Fitting a minibinder to a DUF1934 protein

A β-strand surface sets a binder a mixed chemical problem. Greasy side chains gain from being covered, but the charges and hydrogen-bonding groups among them give up water reluctantly unless offered another partner. The surface here belongs to a DUF1934 domain-containing protein from Lachnospiraceae, and the binder was an 87-residue helical miniprotein. All structures and binding effects below come from computation, not measurement.

Target sequence: MKVKMTMHTRQKYDGDLDSFVLEHSGVLMQRGEQFLLSYFQEGVHHGMKLYPTEGRLEIIRNWKEEEKLLYEGGVRWKVDYETEVGVLPLEFDTAEVDFRNVDFSRGQGEIRLYYTLFQFGQKVAETELSIAISPYSE

Starting binder: MEEDRLKGFKAGEVLKTPKRLLKGFKKNRIKNSKDPEIKELADEAEAIIDELSDDVDDDEYFTDEEYPKVKRLLRLFRKLFKFFYFI

A model of the two together, with the target as the first chain:
Amino acid sequence: MKVKMTMHTRQKYDGDLDSFVLEHSGVLMQRGEQFLLSYFQEGVHHGMKLYPTEGRLEIIRNWKEEEKLLYEGGVRWKVDYETEVGVLPLEFDTAEVDFRNVDFSRGQGEIRLYYTLFQFGQKVAETELSIAISPYSE
Amino acid sequence: MEEDRLKGFKAGEVLKTPKRLLKGFKKNRIKNSKDPEIKELADEAEAIIDELSDDVDDDEYFTDEEYPKVKRLLRLFRKLFKFFYFI
Repeated sequence: MKVKMTMHTRQKYDGDLDSFVLEHSGVLMQRGEQFLLSYFQEGVHHGMKLYPTEGRLEIIRNWKEEEKLLYEGGVRWKVDYETEVGVLPLEFDTAEVDFRNVDFSRGQGEIRLYYTLFQFGQKVAETELSIAISPYSE
Repeated sequence: MEEDRLKGFKAGEVLKTPKRLLKGFKKNRIKNSKDPEIKELADEAEAIIDELSDDVDDDEYFTDEEYPKVKRLLRLFRKLFKFFYFI
């Protein structure tokens, strides 16, 4: 099922606030009780696994399962994030993954991630990432 | 304590990827030069990298004296590279 996804991030650290919006088109699929969202961001394939019942979200970049980004309330996840020019050690200390108005079988829903981002073990931002999903029309 | 000391990372490991990202950022200067704030942030990041590279050898660890500059550098990179906003 084709969907439109709008990602809105708000990050803050020591009173600074940054806000950015990005839109993608993607393909939303159901696999049992799991939902999968396939999209491209900056030419790199992303697979987003959605677990509304568990309050968990996973992102797999470039089909590299061993380097997944995992978001789940109360979990501090570590990953070596690969860029084109090198690796950045990242950590995500997730307070909550909030699924709102979810009807993914109809291609509708909103997810809000609340987490603290670390680079090289240092806190660099408190983040709210909102992902709105809607049916793609034409 | 340990949380503020960049534990387990040598200076060269911390600076390697930022140096490379900044080099690539400068290579795409036309796309980024339309925003004077972004240019200021990139210039500051370059200055911090130069200072840290002069102060600490790649095979050494940062100490408490370098921590404010390292923390500032990591914050600047979050602002310069949008992929940090959508992960």

In the starting model, the binder's first helix lay against the target's V85 to L88, its third helix ran from the target's F120 and Q122 toward Y13 and D16, and its hydrophobic tail reached the target's strands. Each mutant was built on the best design so far, called the reference. Replacements always refer to the binder.

1. Relative to the reference, L74G was predicted to strongly disfavor complex formation. In the third helix, L74 had rested against the target's F120 and Q122, and without it the binder could not be placed reliably. Glycine offers no side chain to cover an aromatic ring and tends to destabilize helices, so either effect could have contributed.

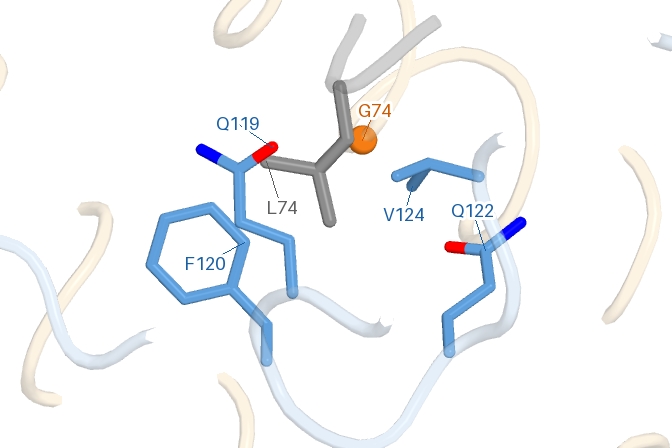
L74G near target Q119, F120, Q122 and V124, with the old side chain gray, the new one orange and target residues blue. Throughout, dashed lines are the polar contacts of just the one model drawn; some don't hold up in repeat predictions, and the text doesn't count them.

2. With L74N, binding was expected to decrease, and again no trustworthy pose emerged. Asparagine is close to leucine in size, but polar and a poor helix former. Together with glycine, it suggested that this position needs a nonpolar, helix-friendly side chain beside the target's F120.

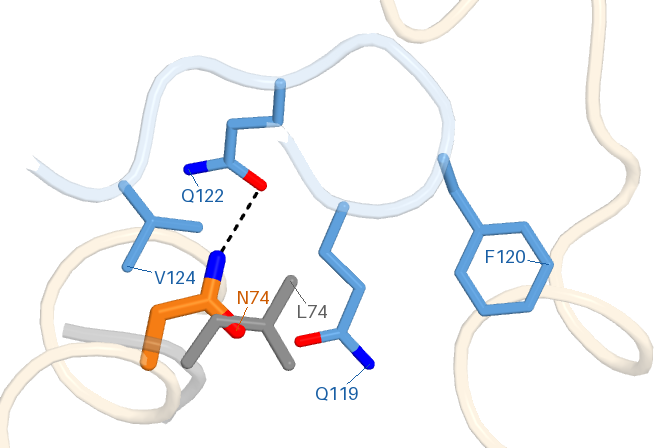
L74N beside target Q119, F120, Q122 and V124.

3. Engineered into the reference, D4E/R5L/F83I greatly loosened predicted binding. In the opening loop, D4 had only grazed the target's Q122 and R5 had no lasting partner, whereas F83 in the third helix lay against the target's Y81 and L88. The mutant's pose was uncertain, and the three effects could not be separated.

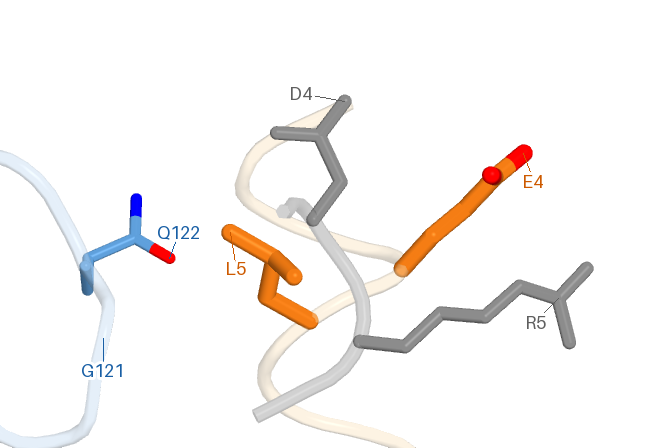
D4E and R5L with target G121 and Q122.

4. The T17L/Y85E/I87V change decreased the binder's modelled affinity. T17 in the first helix had hydrogen-bonded to the backbone of target V87. In the tail, Y85 had covered the target's T9 and F20, and I87 its L69, Y81 and F92. No dependable pose remained, but removing a hydroxyl, swapping a ring for a charge and trimming a hydrophobe were all plausible costs.

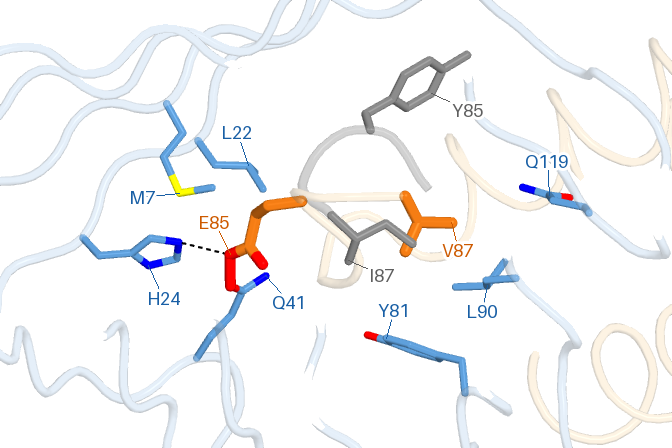
Y85E and I87V among target residues including M7, L22, Q41, Y81 and L90.

5. After T17N/R20K/L74G, the binder was predicted to hold on more loosely than the reference. T17 and R20 had hydrogen-bonded to the target's backbone at V87 and V85, respectively. The penalty was milder than for L74G alone, but with no credible pose, contacts could not explain why.

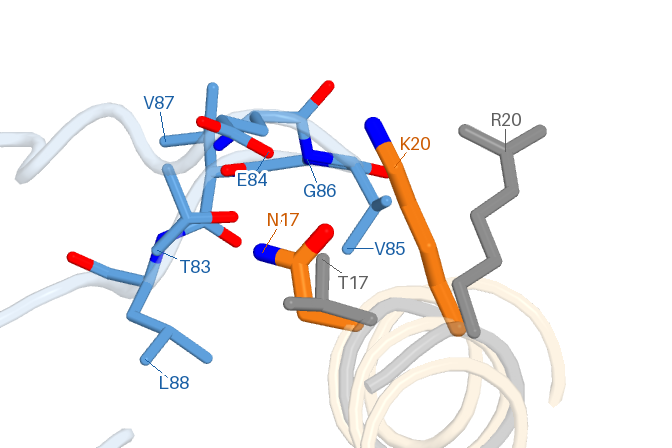
T17N and R20K near target T83 through L88, with the mutant laid onto the earlier design's pose.

6. N28R/R78H/K79R seemed to favor complex formation in the model, and this mutant became the reference. The pose shifted. In the third helix, R78 had hydrogen-bonded to the target's Q11, whereas H78 bonded to its Y13 and nestled against L117 and V124. R79 kept the salt bridge to target D16 and also leaned on Y13. Position 28 had no stable contact before or after. A compact ring that can hydrogen-bond may suit this partly greasy patch, though no mutant tested it alone.

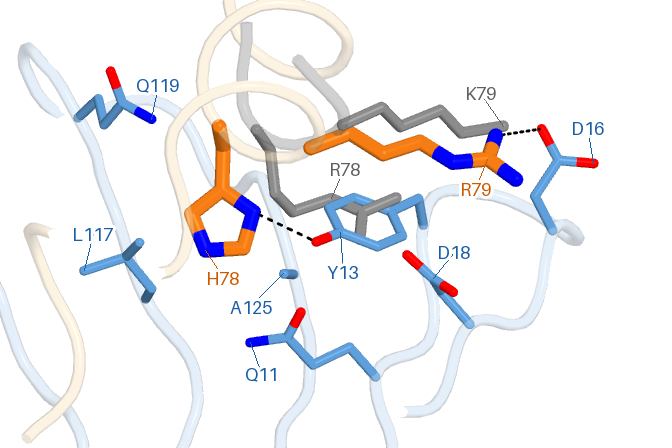
R78H and K79R with target residues including Q11, Y13, D16, D18 and L117.

7. With R5Q/L74G/I87V, binding was expected to fall sharply, and the binder had no convincing placement. R5 had formed a salt bridge with the target's E91, albeit near its positive R76 and K78, and I87 had touched target M7. Since L74G had been damaging alone, it was a likely contributor.

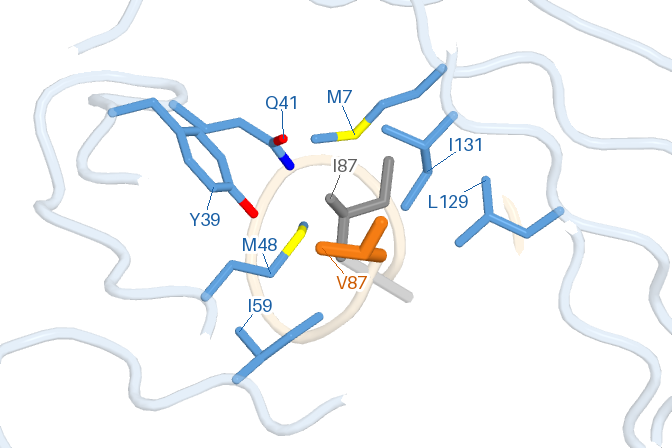
I87V amid target residues including M7, M48, I59, L129 and I131.

8. Introduced by itself, F83K tightened predicted binding and was carried forward. F83 had sat against the target's F20 and L22, with a backbone hydrogen bond to Q41, while K83 merely brushed target E42. A positive charge near that glutamate may have helped, but the sparse new contacts did not really explain the gain.

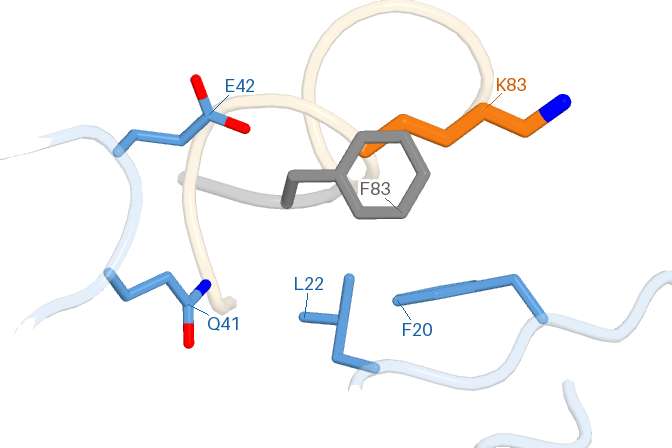
F83K with target F20, L22, Q41 and E42.

9. F25L greatly decreased the computed affinity. F25, in the first helix, had no persistent target contact, while L25 reached the target's V85. Elsewhere, binder T17 lost its hydrogen bond to the backbone of target V87, and binder F9 left target P89. The larger ring may have been holding the helix in position, a job that one new contact could not replace.

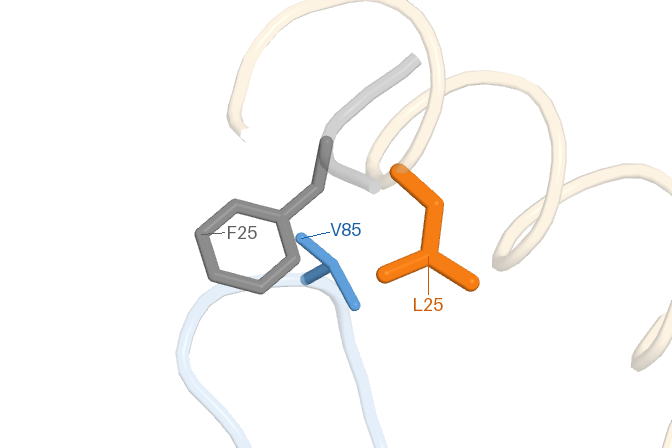
F25L beside target V85, with the old binder laid onto the new pose.

10. After E13D/R20M/F84L, the binder was predicted to grip far more loosely. E13 and F84 had only skimmed the target's F120 and E42, respectively, while R20 had hydrogen-bonded to the backbone of target V85. Methionine's side chain cannot donate that bond, but with several replacements and an unresolved pose, the cause stayed open.

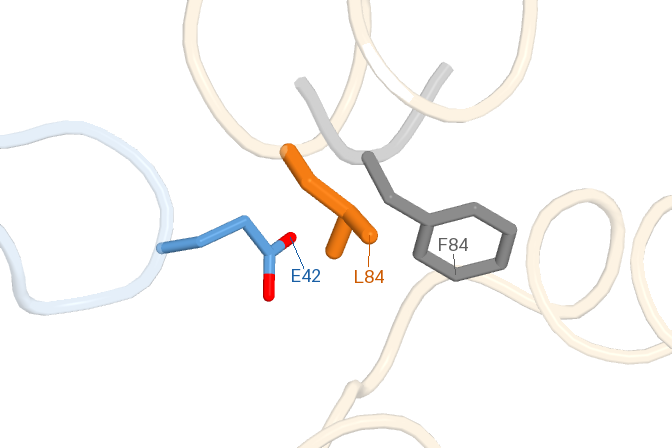
F84L next to target E42.

11. Relative to the reference, D4L/F9L/F86S was predicted to strongly disfavor the complex. The pose moved. F86 had lacked a regular partner, whereas S86 hydrogen-bonded to the target's Y39 and Q41, and L4 gained a glancing contact. However, L9 lost F9's hold on target P89 and F120, and binder R5 lost its salt bridge. The new polar bonds apparently did not make up for the other changes.

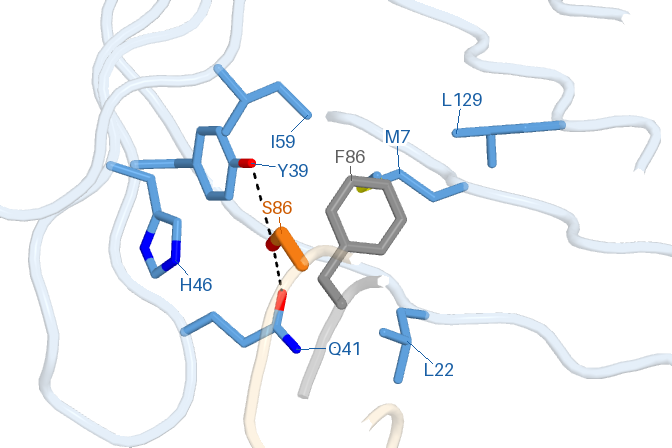
F86S among target residues including M7, Y39, Q41, H46 and I59.

12. With K82Q, binding was expected to increase, and the mutant took over as reference. Near the end of the third helix, Q82 kept lysine's contacts with the target's Q11 and F20, gave up the Y13 hydrogen bond and D18 salt bridge, and added a backbone bond to target Q41. The pose shifted: binder E3 and R5 made backbone bonds to target Q122, and binder F86 now occupied a hydrophobic pocket. A shorter, neutral side chain may have allowed this better seating.

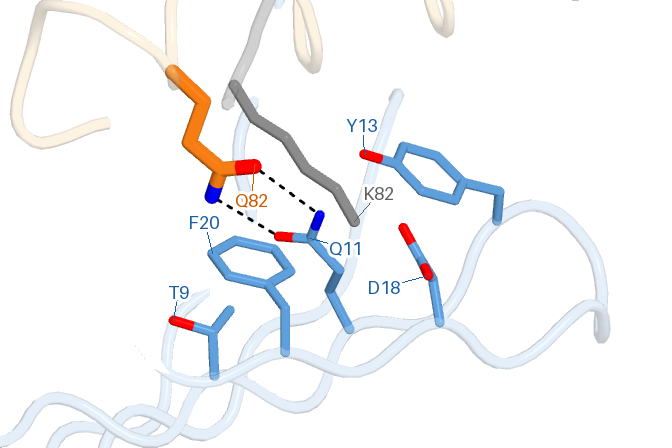
K82Q with target T9, Q11, Y13, D18 and F20.

13. Built into this reference, L21F markedly loosened modelled binding. In the first helix, L21 had fitted against the target's V85 and G86, but F21 touched only V85. The binder shifted, losing the E3 and R5 backbone bonds to target Q122. The ring was probably too bulky for a snug fit against that loop.

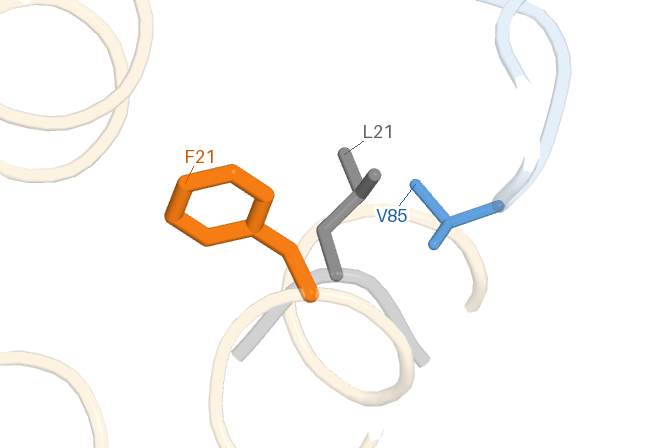
L21F beside target V85, with the old binder laid onto the new pose.

14. F86P lowered the binder's predicted affinity. F86 had filled a pocket lined by the target's M7, M48, L57, I59, Y71, L113, L129 and I131, with a backbone hydrogen bond to Y71. Proline reached only the target's H46 and I59. Its small ring and constrained backbone seemed a poor match for so large a cavity.

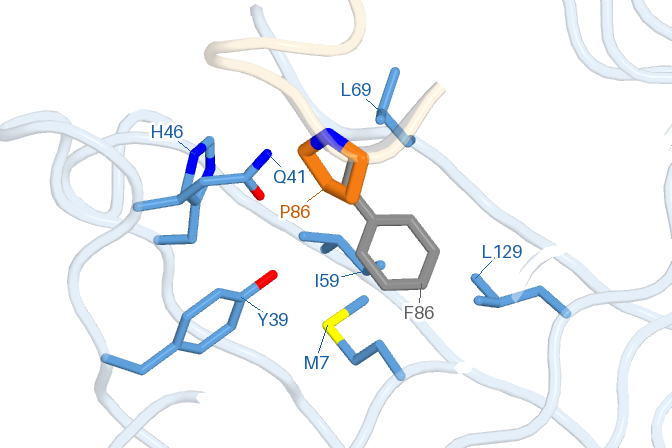
F86P among target residues including M7, H46, I59, L69 and L129.

15. After F84H, the binder was predicted to hold the target much more loosely. At the end of the third helix, F84 had lain against the target's E42 and V44 and made a backbone bond to H46. Histidine kept only the E42 contact, and the opening loop's backbone bonds to target Q122 also disappeared. A more polar ring was presumably a poorer cover for valine.

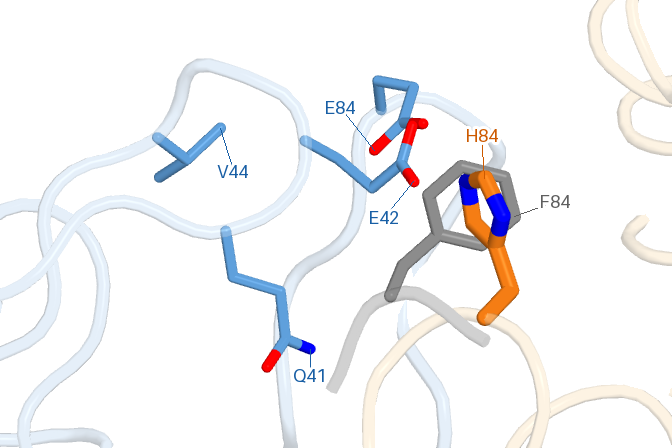
F84H with target Q41, E42, V44 and E84.

16. T17V/F84H/I87F appeared to disfavor complex formation in the model. In a shifted pose, V17 traded the target's F120 for V85, G86 and L88, and H84 hydrogen-bonded to target E42 but again missed V44. F87 spread across the target's Y81, L88, L90, F92 and L117, yet lacked I87's backbone bond to Y115. The loss was smaller than for F84H alone, so the other replacements may have partly compensated.

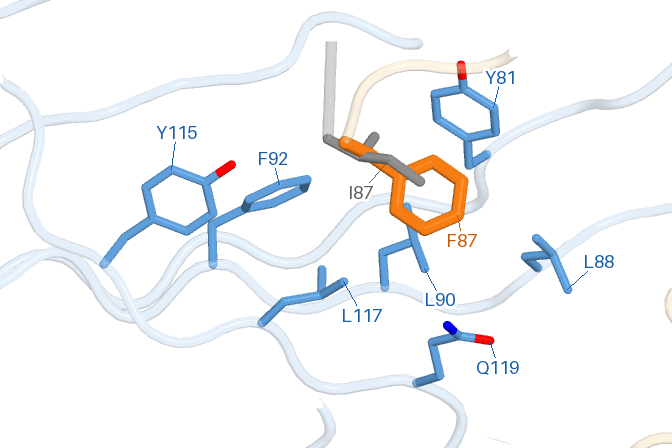
I87F among target residues including Y81, L88, L90, F92 and Y115.

17. With F9Y, binding was expected to decrease. F9, in the opening loop, had no consistent contact in this reference, while Y9 met the target's F120. Meanwhile, backbone bonds from binder E3 to target Q122 and from binder H78 to target Q119 were lost. Accommodating the hydroxyl may have nudged the binder out of register.

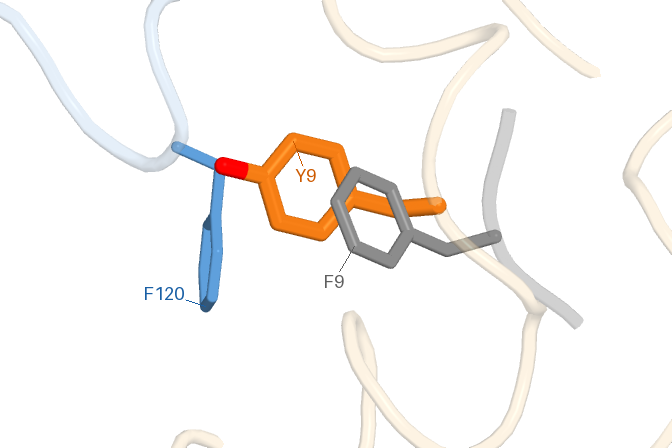
F9Y beside target F120.

The best design was mutant 12, which carried N28R/R78H/K79R/K82Q/F83K. It was predicted to bind far better than the starting binder, with a confidently modelled interface.

Final binder: MEEDRLKGFKAGEVLKTPKRLLKGFKKRRIKNSKDPEIKELADEAEAIIDELSDDVDDDEYFTDEEYPKVKRLLRLFHRLFQKFYFI

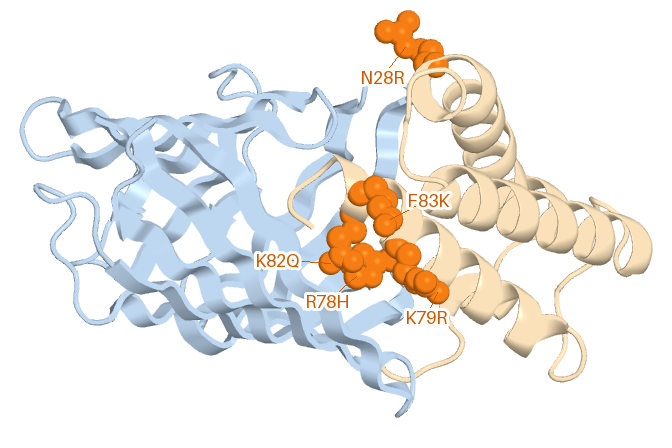
The final complex, with the target pale blue, the binder pale orange and side chains that differ from the start shown as orange spheres.

For this target, the predictions favor well-fitted hydrophobic side chains: leucine at binder position 74 against the target's F120, leucine at 21 against its V85 and G86, phenylalanine at 84 over its V44, and phenylalanine at 86 in the pocket around its M7, M48 and I59. They also favor keeping the binder's F9 and F25, whose value was not evident from direct contacts.

Along the third helix, the models favor polar partners: neutral glutamine at 82 for the target's Q11, lysine over phenylalanine at 83, and arginine at 75 for the target's D16. H78, facing target Y13, and R79 were supported only as part of a group.

They argue against glycine or asparagine at 74, extra bulk at 21, histidine at 84 and proline at 86. New local contacts also deserve caution when they cost backbone hydrogen bonds elsewhere, particularly those to the target's Q119 and Q122.